# Tuning a minibinder against FliW

The target is flagellar assembly factor FliW from Thermotoga sp.

Target sequence: MVYKTKLGEMEISDESIFTFEKGIPGFEHLRKFALVFPQETFPIGWLLSLEDPEVGLPVVDPKLVRADYDPVVPSEDLEEIEAENQEALLFFCVLTIPPGKPEKTTINLRAPIILNQKKKKGIQTILENEDYQLRHLLSEEMERSKTVV

Starting binder sequence: SQDELIDADIEQHNKKAIQKDFLIIKEISGDIISLKLMRGDEVVDEYAFLKDASDAEKIRFRKLLALVVFLRVNHDDLQKDLGGNFENN

The predicted pose of the binder on its target:
């Protein structure tokens, strides 16, 4: 089906659509989101609201910049998305990309988006690990990767 | 091989860099392979890995390279507010 999104009108397959039963913090009224990976922004994906075309979140696989990312999802959030455990879940972290200042881009490692592909449900969780914060400078995370031997 | 795919990624980027300001240069020094993102004569970013790094590590470096290229070179193509993540601040 064709939807109006933050990235324009797009044909989106049902397999890309996830239900966020409680929405996302700040967008609690929005329930249907699509995860898309436009070639123009690769490797950045987008979690796009199908209900409000002004709402879309740039996301990335957190292991790209934090190779040892090891989130422990609270059990109540696993239950919300009908997941028995977290091993089959997809994790995406939201980027904040300041206009005109891409070097100041941050990644939210503390509140990943988690997706259950079988149930087509998602949630934004909040992790308790103090090593994960809401704003990590992406350049600093990537610098840690430059020195891996 | 992932090495061949890295070389293909560099070639594809450099062909698109019609502006000549942003090139990726691969340098080999002993067991270390360096990928440098150049703006003219200035190195704006650099990544290094061992020649015998695993395929998984090399796949990760290909994605890191693409992320750096997008953020430093190609991000202008999005006309929406890329910094507009309201719940993360």

Nothing here comes from a binding experiment; every structure and outcome is a prediction.

## 1. R72Y and D81P

On the binder's second helix, Arg72 has no lasting contact with FliW, and Asp81 only grazes target Lys6. Does the variant with R72Y and D81P bind less or more avidly than the start?

More avidly, the prediction says, so it becomes the incumbent, the design to build on and compare against. Tyr72 rests against target Pro102, while Pro81 brushes target Lys6 and Pro99. Aromatic rings pair well with proline, which may explain the gain, but neither change is tested alone.

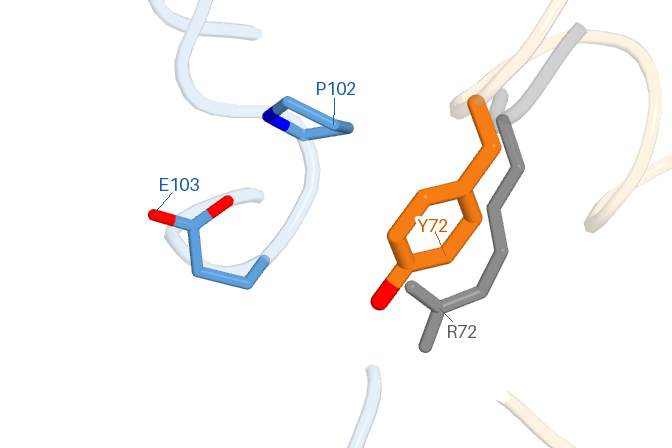
R72Y is shown with the old side chain in gray, the new one in orange, and target Pro102 and Glu103 in blue. The close-ups each come from a single predicted structure, whose polar contacts are dashed; the description keeps to bonds found in a majority of the models.

## 2. L78P and F86L

The binder's helical Leu78 touches target Thr41 and Trp46, and its loop residue Phe86 meets target Pro25, Ala111 and Leu134. Do L78P and F86L make it a weaker binder?

No, predicted binding is about the same, and the incumbent stays. Neither new residue keeps a regular contact with FliW, which suggests that the old contacts contribute little.

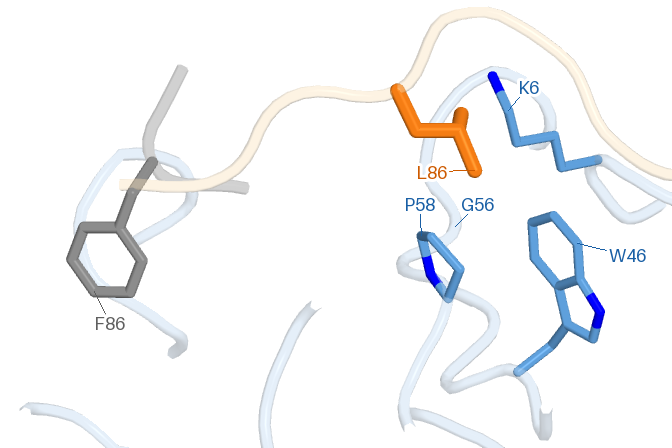
F86L is shown with the old binder laid onto the new pose, alongside target Lys6, Trp46 and Pro58.

## 3. L64W

Binder Leu64, in the second helix, lies against the target's own Leu64 and Met142. Does binding survive L64W intact?

No, it is predicted to weaken, so leucine stays. Tryptophan keeps both partners and reaches target Lys146, which also gains a hydrogen bond to the backbone of binder Glu46. These added contacts do not explain the loss, though the large ring may fit awkwardly.

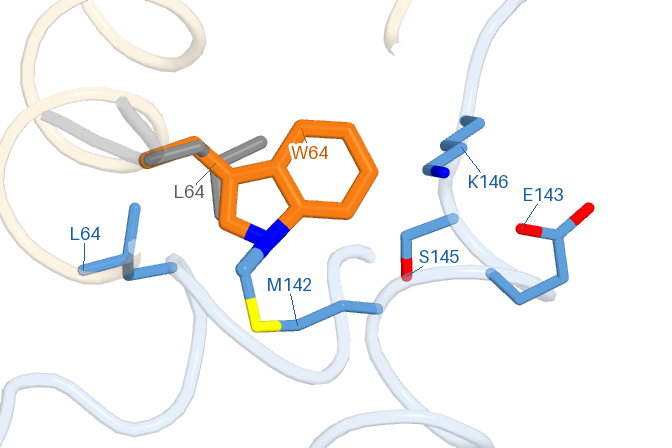
L64W appears among target Leu64, Met142 and Lys146.

## 4. A66L

Along the same helix, binder Ala66 touches target Phe42. Is enlarging it with A66L worth it?

Probably not; binding is predicted to fall, and the change is dropped. Leucine finds no partner beyond Phe42, and binder Tyr72 loses target Pro102. The extra bulk may nudge the helix enough to disturb that distant contact.

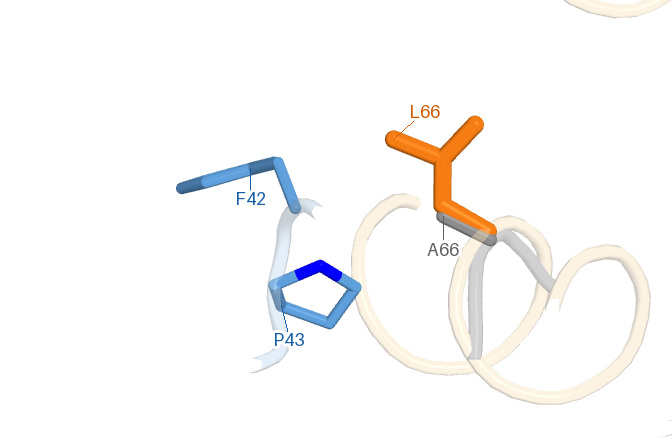
A66L is drawn beside target Phe42 and Pro43.

## 5. K63N and L78F

In the binder helix, Lys63 leans on target Phe42 and Leu64, and Leu78 on target Thr41 and Trp46. In short, what is the expected effect of K63N with L78F?

Essentially none is expected, so the incumbent holds. Asn63 keeps the lysine's partners, suggesting that positive charge is unnecessary there. Phe78 retains only Trp46, and its ring brings no evident advantage.

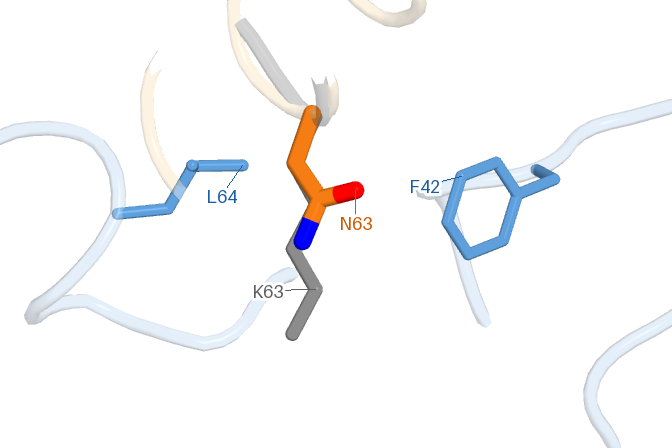
K63N is shown with target Phe42 and Leu64.

## 6. F70N

Midway along the helix, binder Phe70 sits against target Thr41 and Ile44. Is the F70N variant worth synthesizing if the goal is tighter binding?

Likely yes: it is predicted to bind better and becomes the incumbent. Asn70 still touches target Thr41 and hydrogen-bonds to the backbone of Thr41 and Phe42. Those accessible backbone groups plausibly suit a polar side chain better than a phenyl ring.

The binder also shifts, which may contribute. Its Tyr72 reaches target Glu103, and its His75 and Gln79 hydrogen-bond to the target backbone at Pro98 and Ile97, respectively. Binder Ala66 leaves target Phe42.

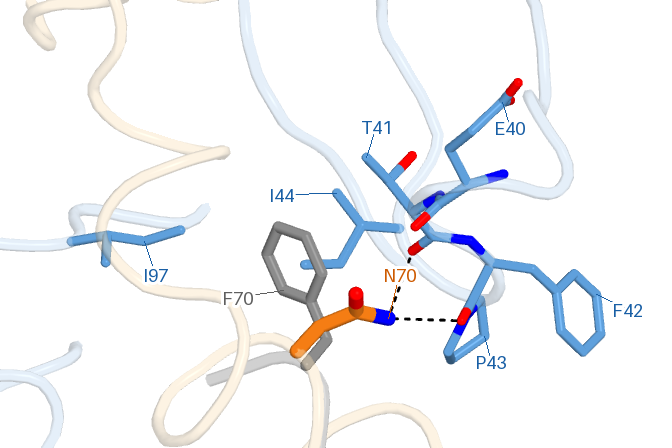
F70N is drawn with target Thr41, Phe42 and Ile44.

## 7. D45Q

Asp45, on the binder's third strand, forms a salt bridge with target Lys146. Does the D45Q variant bind less or more avidly than the incumbent?

More avidly, by prediction, and the change is kept. Gln45 trades the bridge for contact with target Ser139 and Met142. Binder Leu50 reaches target Val148, while binder Tyr47 loosens from target Met142 and Lys146, and binder Ala48 loses its backbone hydrogen bond with that lysine. A longer, neutral side chain may settle more comfortably against this target helix, and exposed salt bridges often contribute little.

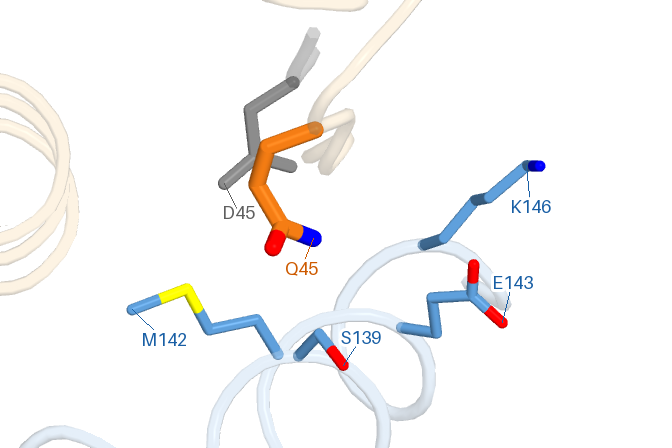
D45Q appears beside target Ser139, Met142 and Lys146.

## 8. L82F

At the end of the helix, binder Leu82 contacts target Leu7, Pro38 and Thr41. Does L82F weaken binding?

No, computed binding hardly moves, and the incumbent stays. Phe82 merely skims target Lys6, binder Phe86 picks up target Leu7, and binder Leu50 loses target Val148. The binder's tail seems able to rearrange at little cost.

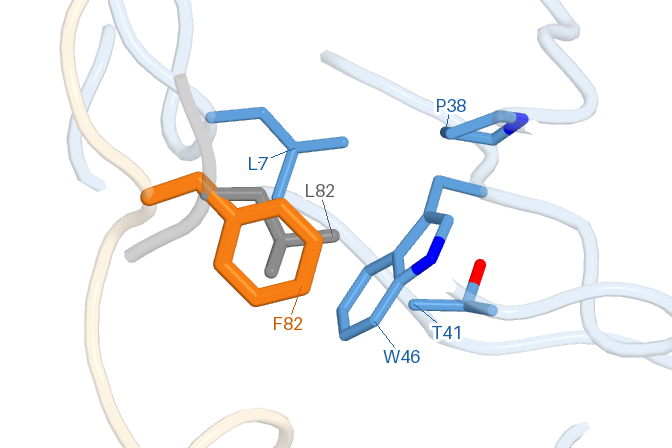
L82F is shown with target Leu7, Pro38, Thr41 and Trp46.

## 9. L50W and L67K

The binder's strand residue Leu50 touches target Val148, and its helical Leu67 nestles among target Pro43, Ile44, Leu64 and Met142. Does binding survive L50W and L67K intact?

No, it is predicted to weaken greatly, and both changes are discarded. The binder can no longer be placed reliably, so there are no new contacts to read. Burying a charged lysine among nonpolar residues is a likely cause, although the tryptophan may share the blame.

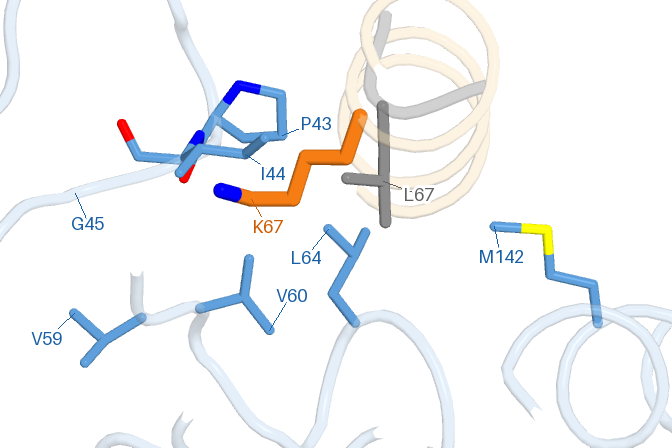
The L67K variant is laid onto the earlier design's pose, near target Pro43, Ile44, Leu64 and Met142.

## 10. R60L and L67Y

Early in the helix, binder Arg60 lies along target Leu64 and hydrogen-bonds to its backbone, while binder Leu67 occupies the nonpolar patch just described. Are R60L and L67Y worth trying?

Probably not; predicted binding falls steeply, and the incumbent remains. No trustworthy bound arrangement emerges. A leucine side chain cannot make the arginine's hydrogen bond, and tyrosine may be too large and polar for the patch, but this design cannot separate those effects.

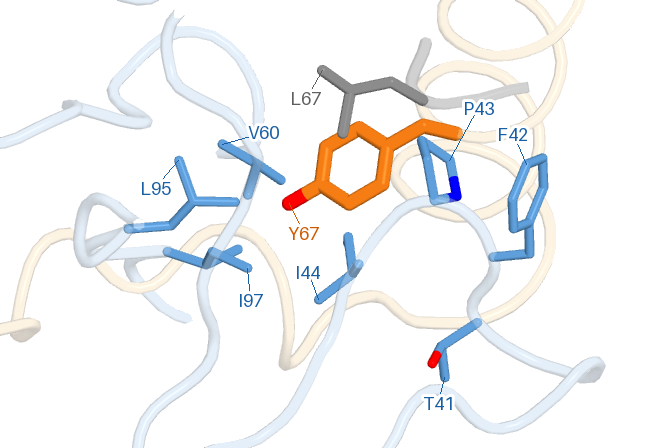
The L67Y variant is laid onto the earlier design's pose, with target Phe42, Pro43, Ile44 and Val60.

## 11. E46S and L78V

The binder's strand residue Glu46 forms a salt bridge with target Lys146, and its Leu78 now touches target Thr41 and Ile44. Briefly, what should E46S and L78V do to binding?

They are expected to have little effect, and neither is kept. Ser46 hydrogen-bonds to Lys146, perhaps standing in for the bridge, and Val78 retains Ile44. Binder Pro81 gains target Leu7 and Trp46, while binder Leu82 exchanges target Leu7 for Pro58, so neighbors may compensate for the smaller side chain.

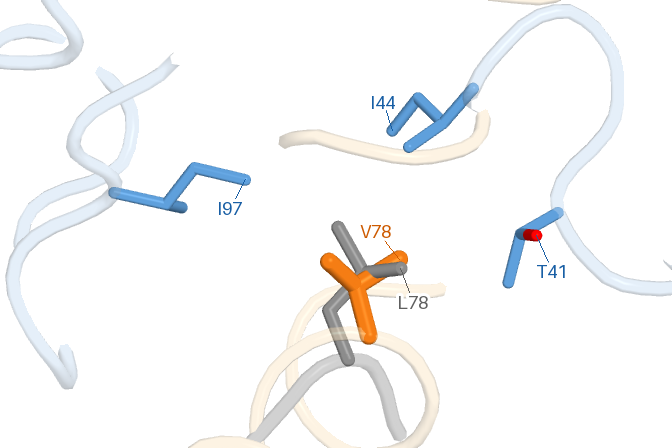
L78V is drawn with target Thr41, Ile44 and Ile97.

## 12. K63Q

Binder Lys63 still rests on target Phe42 and Leu64. Is the K63Q variant worth making for tighter binding?

Probably not; modelled binding looks unchanged, so lysine stays. Gln63 keeps both partners, though binder Leu50 slips from target Val148. As with asparagine, the contact appears not to depend on charge.

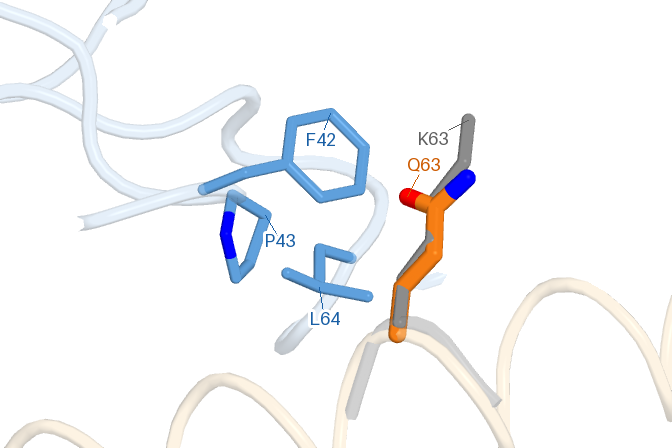
K63Q appears with target Phe42, Pro43 and Leu64.

## 13. D55K and Q79E

In the binder helix, Asp55 has no consistent partner on FliW, while Gln79 touches target Pro99 and hydrogen-bonds to the backbone of target Ile97. With D55K and Q79E, does the design bind less or more avidly?

About equally avidly in the prediction, and the incumbent stands. Lys55 stays out of the interface. Glu79 keeps Pro99 and bonds to the backbone of target Gly100 instead, while binder Arg60 adds a hydrogen bond to target Ser145. The exchanges seem to balance.

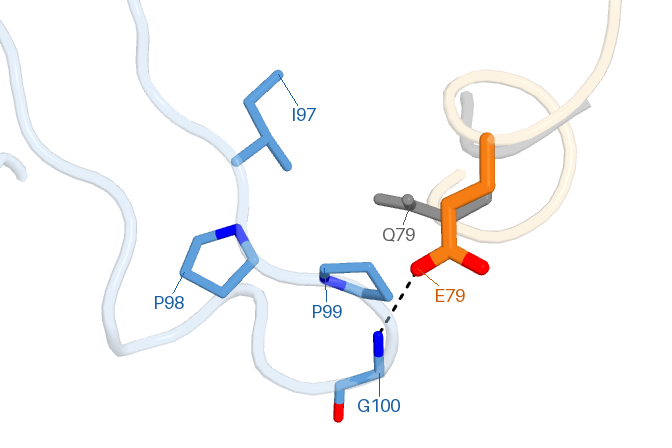
Q79E is shown beside target Ile97, Pro98, Pro99 and Gly100.

## 14. L67A

Binder Leu67 reaches from the helix to target Pro43, Ile44, Leu64 and Met142. Does L67A make this a weaker binder?

Yes, a far weaker one by prediction, so leucine is retained. The variant finds no dependable position on FliW. Alanine adds neither charge nor bulk, and nothing else changes, so the likely cause is the loss of leucine's hydrophobic packing.

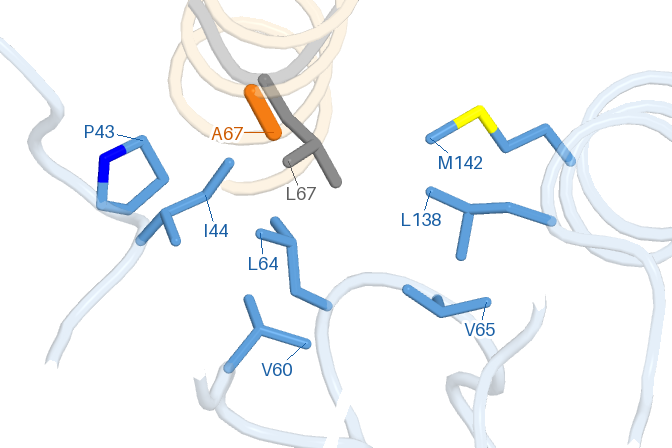
L67A is drawn among target Pro43, Ile44, Leu64 and Met142.

## 15. Y47L and N70E

The binder's strand residue Tyr47 only brushes target Met142, Ser145 and Lys146, while its Asn70 hydrogen-bonds to the target backbone at Thr41 and Phe42. Does binding survive Y47L and N70E intact?

Yes, and it is predicted to improve, making this the incumbent. Leu47 settles against Met142. Glu70 gives up the hydrogen bonds but lies against target Thr41 and Ile44. Binder Ala66 regains target Phe42, and binder Leu50 loses target Val148.

Closer nonpolar packing on the methionine may help, though neither change can be credited alone. The asparagine's hydrogen bonds appear dispensable here, so its earlier benefit may have come partly from removing the phenyl ring.

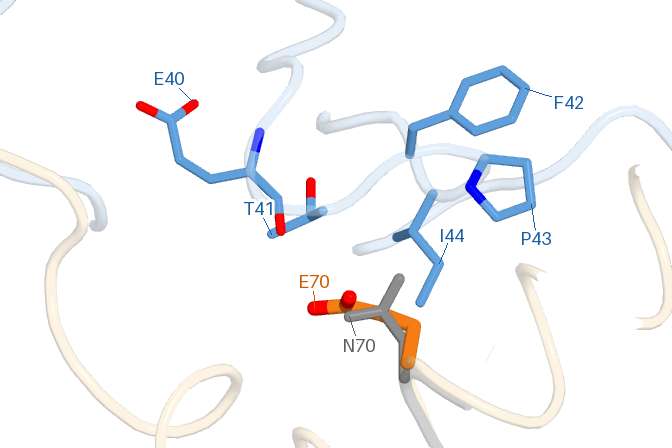
N70E appears alongside target Thr41, Phe42 and Ile44.

## 16. R60E

Binder Arg60 now hydrogen-bonds to the backbone of target Lys63 and Leu64, and touches target Leu64 and Ala67. Is reversing its charge with R60E worth it?

Probably not; binding is predicted to fall, and arginine stays. Glu60 scarcely reaches target Leu64, and binder Leu67 loses target Met142. Arginine likely donates hydrogen bonds to carbonyl oxygens at the end of this short target helix, which glutamate cannot do.

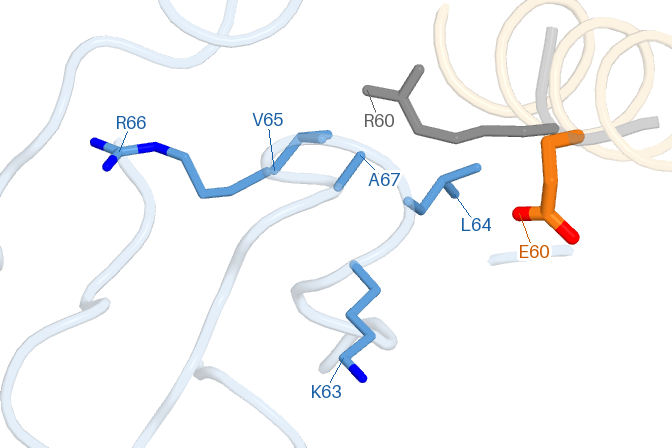
R60E is shown with target Lys63, Leu64 and Ala67.

## 17. D21G and P81L

Asp21, in a binder loop, makes no sustained contact with FliW, and binder Pro81 touches target Leu7. What is the expected effect of D21G and P81L?

They are expected to enhance binding, and both join the incumbent. Gly21 remains outside the interface, while Leu81 spans target Leu7 and Trp46. Binder Gln79 regains its hydrogen bond to the backbone of target Ile97, and binder Leu78 releases target Thr41. Binder Leu82 trades its packing and backbone bond with target Leu7 for contact with target Trp46 and a backbone bond to target Lys6.

Leucine suits a helix better than proline and offers more nonpolar surface, which could explain the gain, although a contribution from Gly21 cannot be excluded.

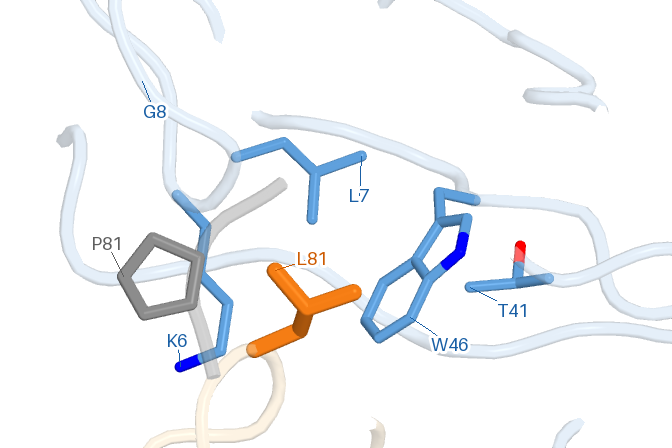
P81L is drawn with target Lys6, Leu7 and Trp46.

## 18. L82V

Binder Leu82 now lies against target Trp46, Pro58 and Ile97, with its backbone hydrogen-bonded to target Lys6. Is the L82V variant worth synthesizing for tighter binding?

Probably not; predicted binding is about the same, and leucine stays. Val82 keeps the hydrogen bond but loses the packing. The backbone of binder Gly83 now bonds to Lys6 too, perhaps offsetting the loss.

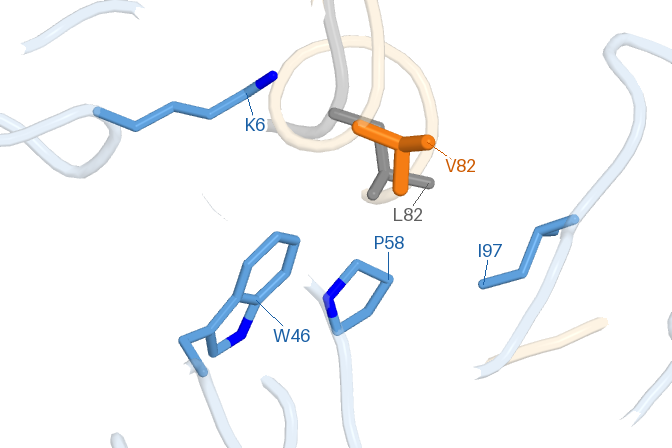
L82V appears with target Lys6, Trp46, Pro58 and Ile97.

## The resulting binder

Design 17 is the best overall and is predicted to bind far better than the start. Relative to the starting sequence, it carries D21G, D45Q, Y47L, F70E, R72Y and D81L.

Final binder sequence: SQDELIDADIEQHNKKAIQKGFLIIKEISGDIISLKLMRGDEVVQELAFLKDASDAEKIRFRKLLALVVELYVNHDDLQKLLGGNFENN

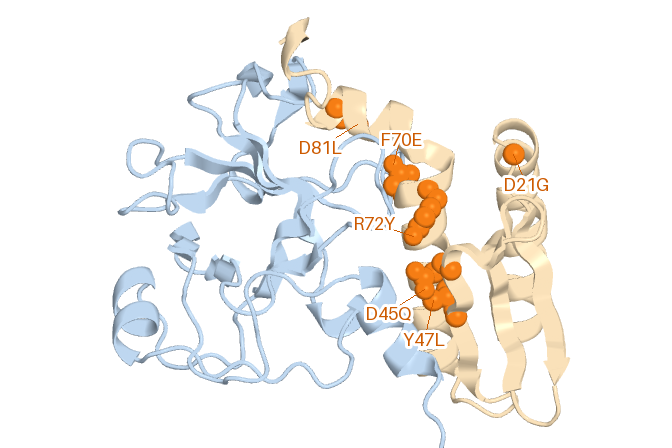
The whole final complex shows the target in pale blue and the binder in pale orange, with side chains that differ from the start as orange spheres.

## What FliW wants from a binder

The predictions favor a helix anchored by moderately sized hydrophobic residues. Binder Leu67, which ends up against target Pro43, Ile44 and Met142, looks the most important, with binder Leu64 and a small Ala66 beside it. They also favor arginine at binder position 60 to hydrogen-bond to the target backbone.

Around this core, they prefer asparagine or glutamate to phenylalanine at binder position 70, and glutamine to aspartate at 45. Binder Leu47 against target Met142, binder Tyr72 against target Pro102, and binder Leu81 against target Leu7 and Trp46 all belong to favored designs, though each arrives with a companion change. Binder positions 63, 78 and 82 appear tolerant of the replacements tried.

Above all, the predictions argue against shrinking binder Leu67, and paired changes suggest avoiding lysine or tyrosine there too. They also disfavor tryptophan at binder position 64, leucine at 66 and glutamate at 60.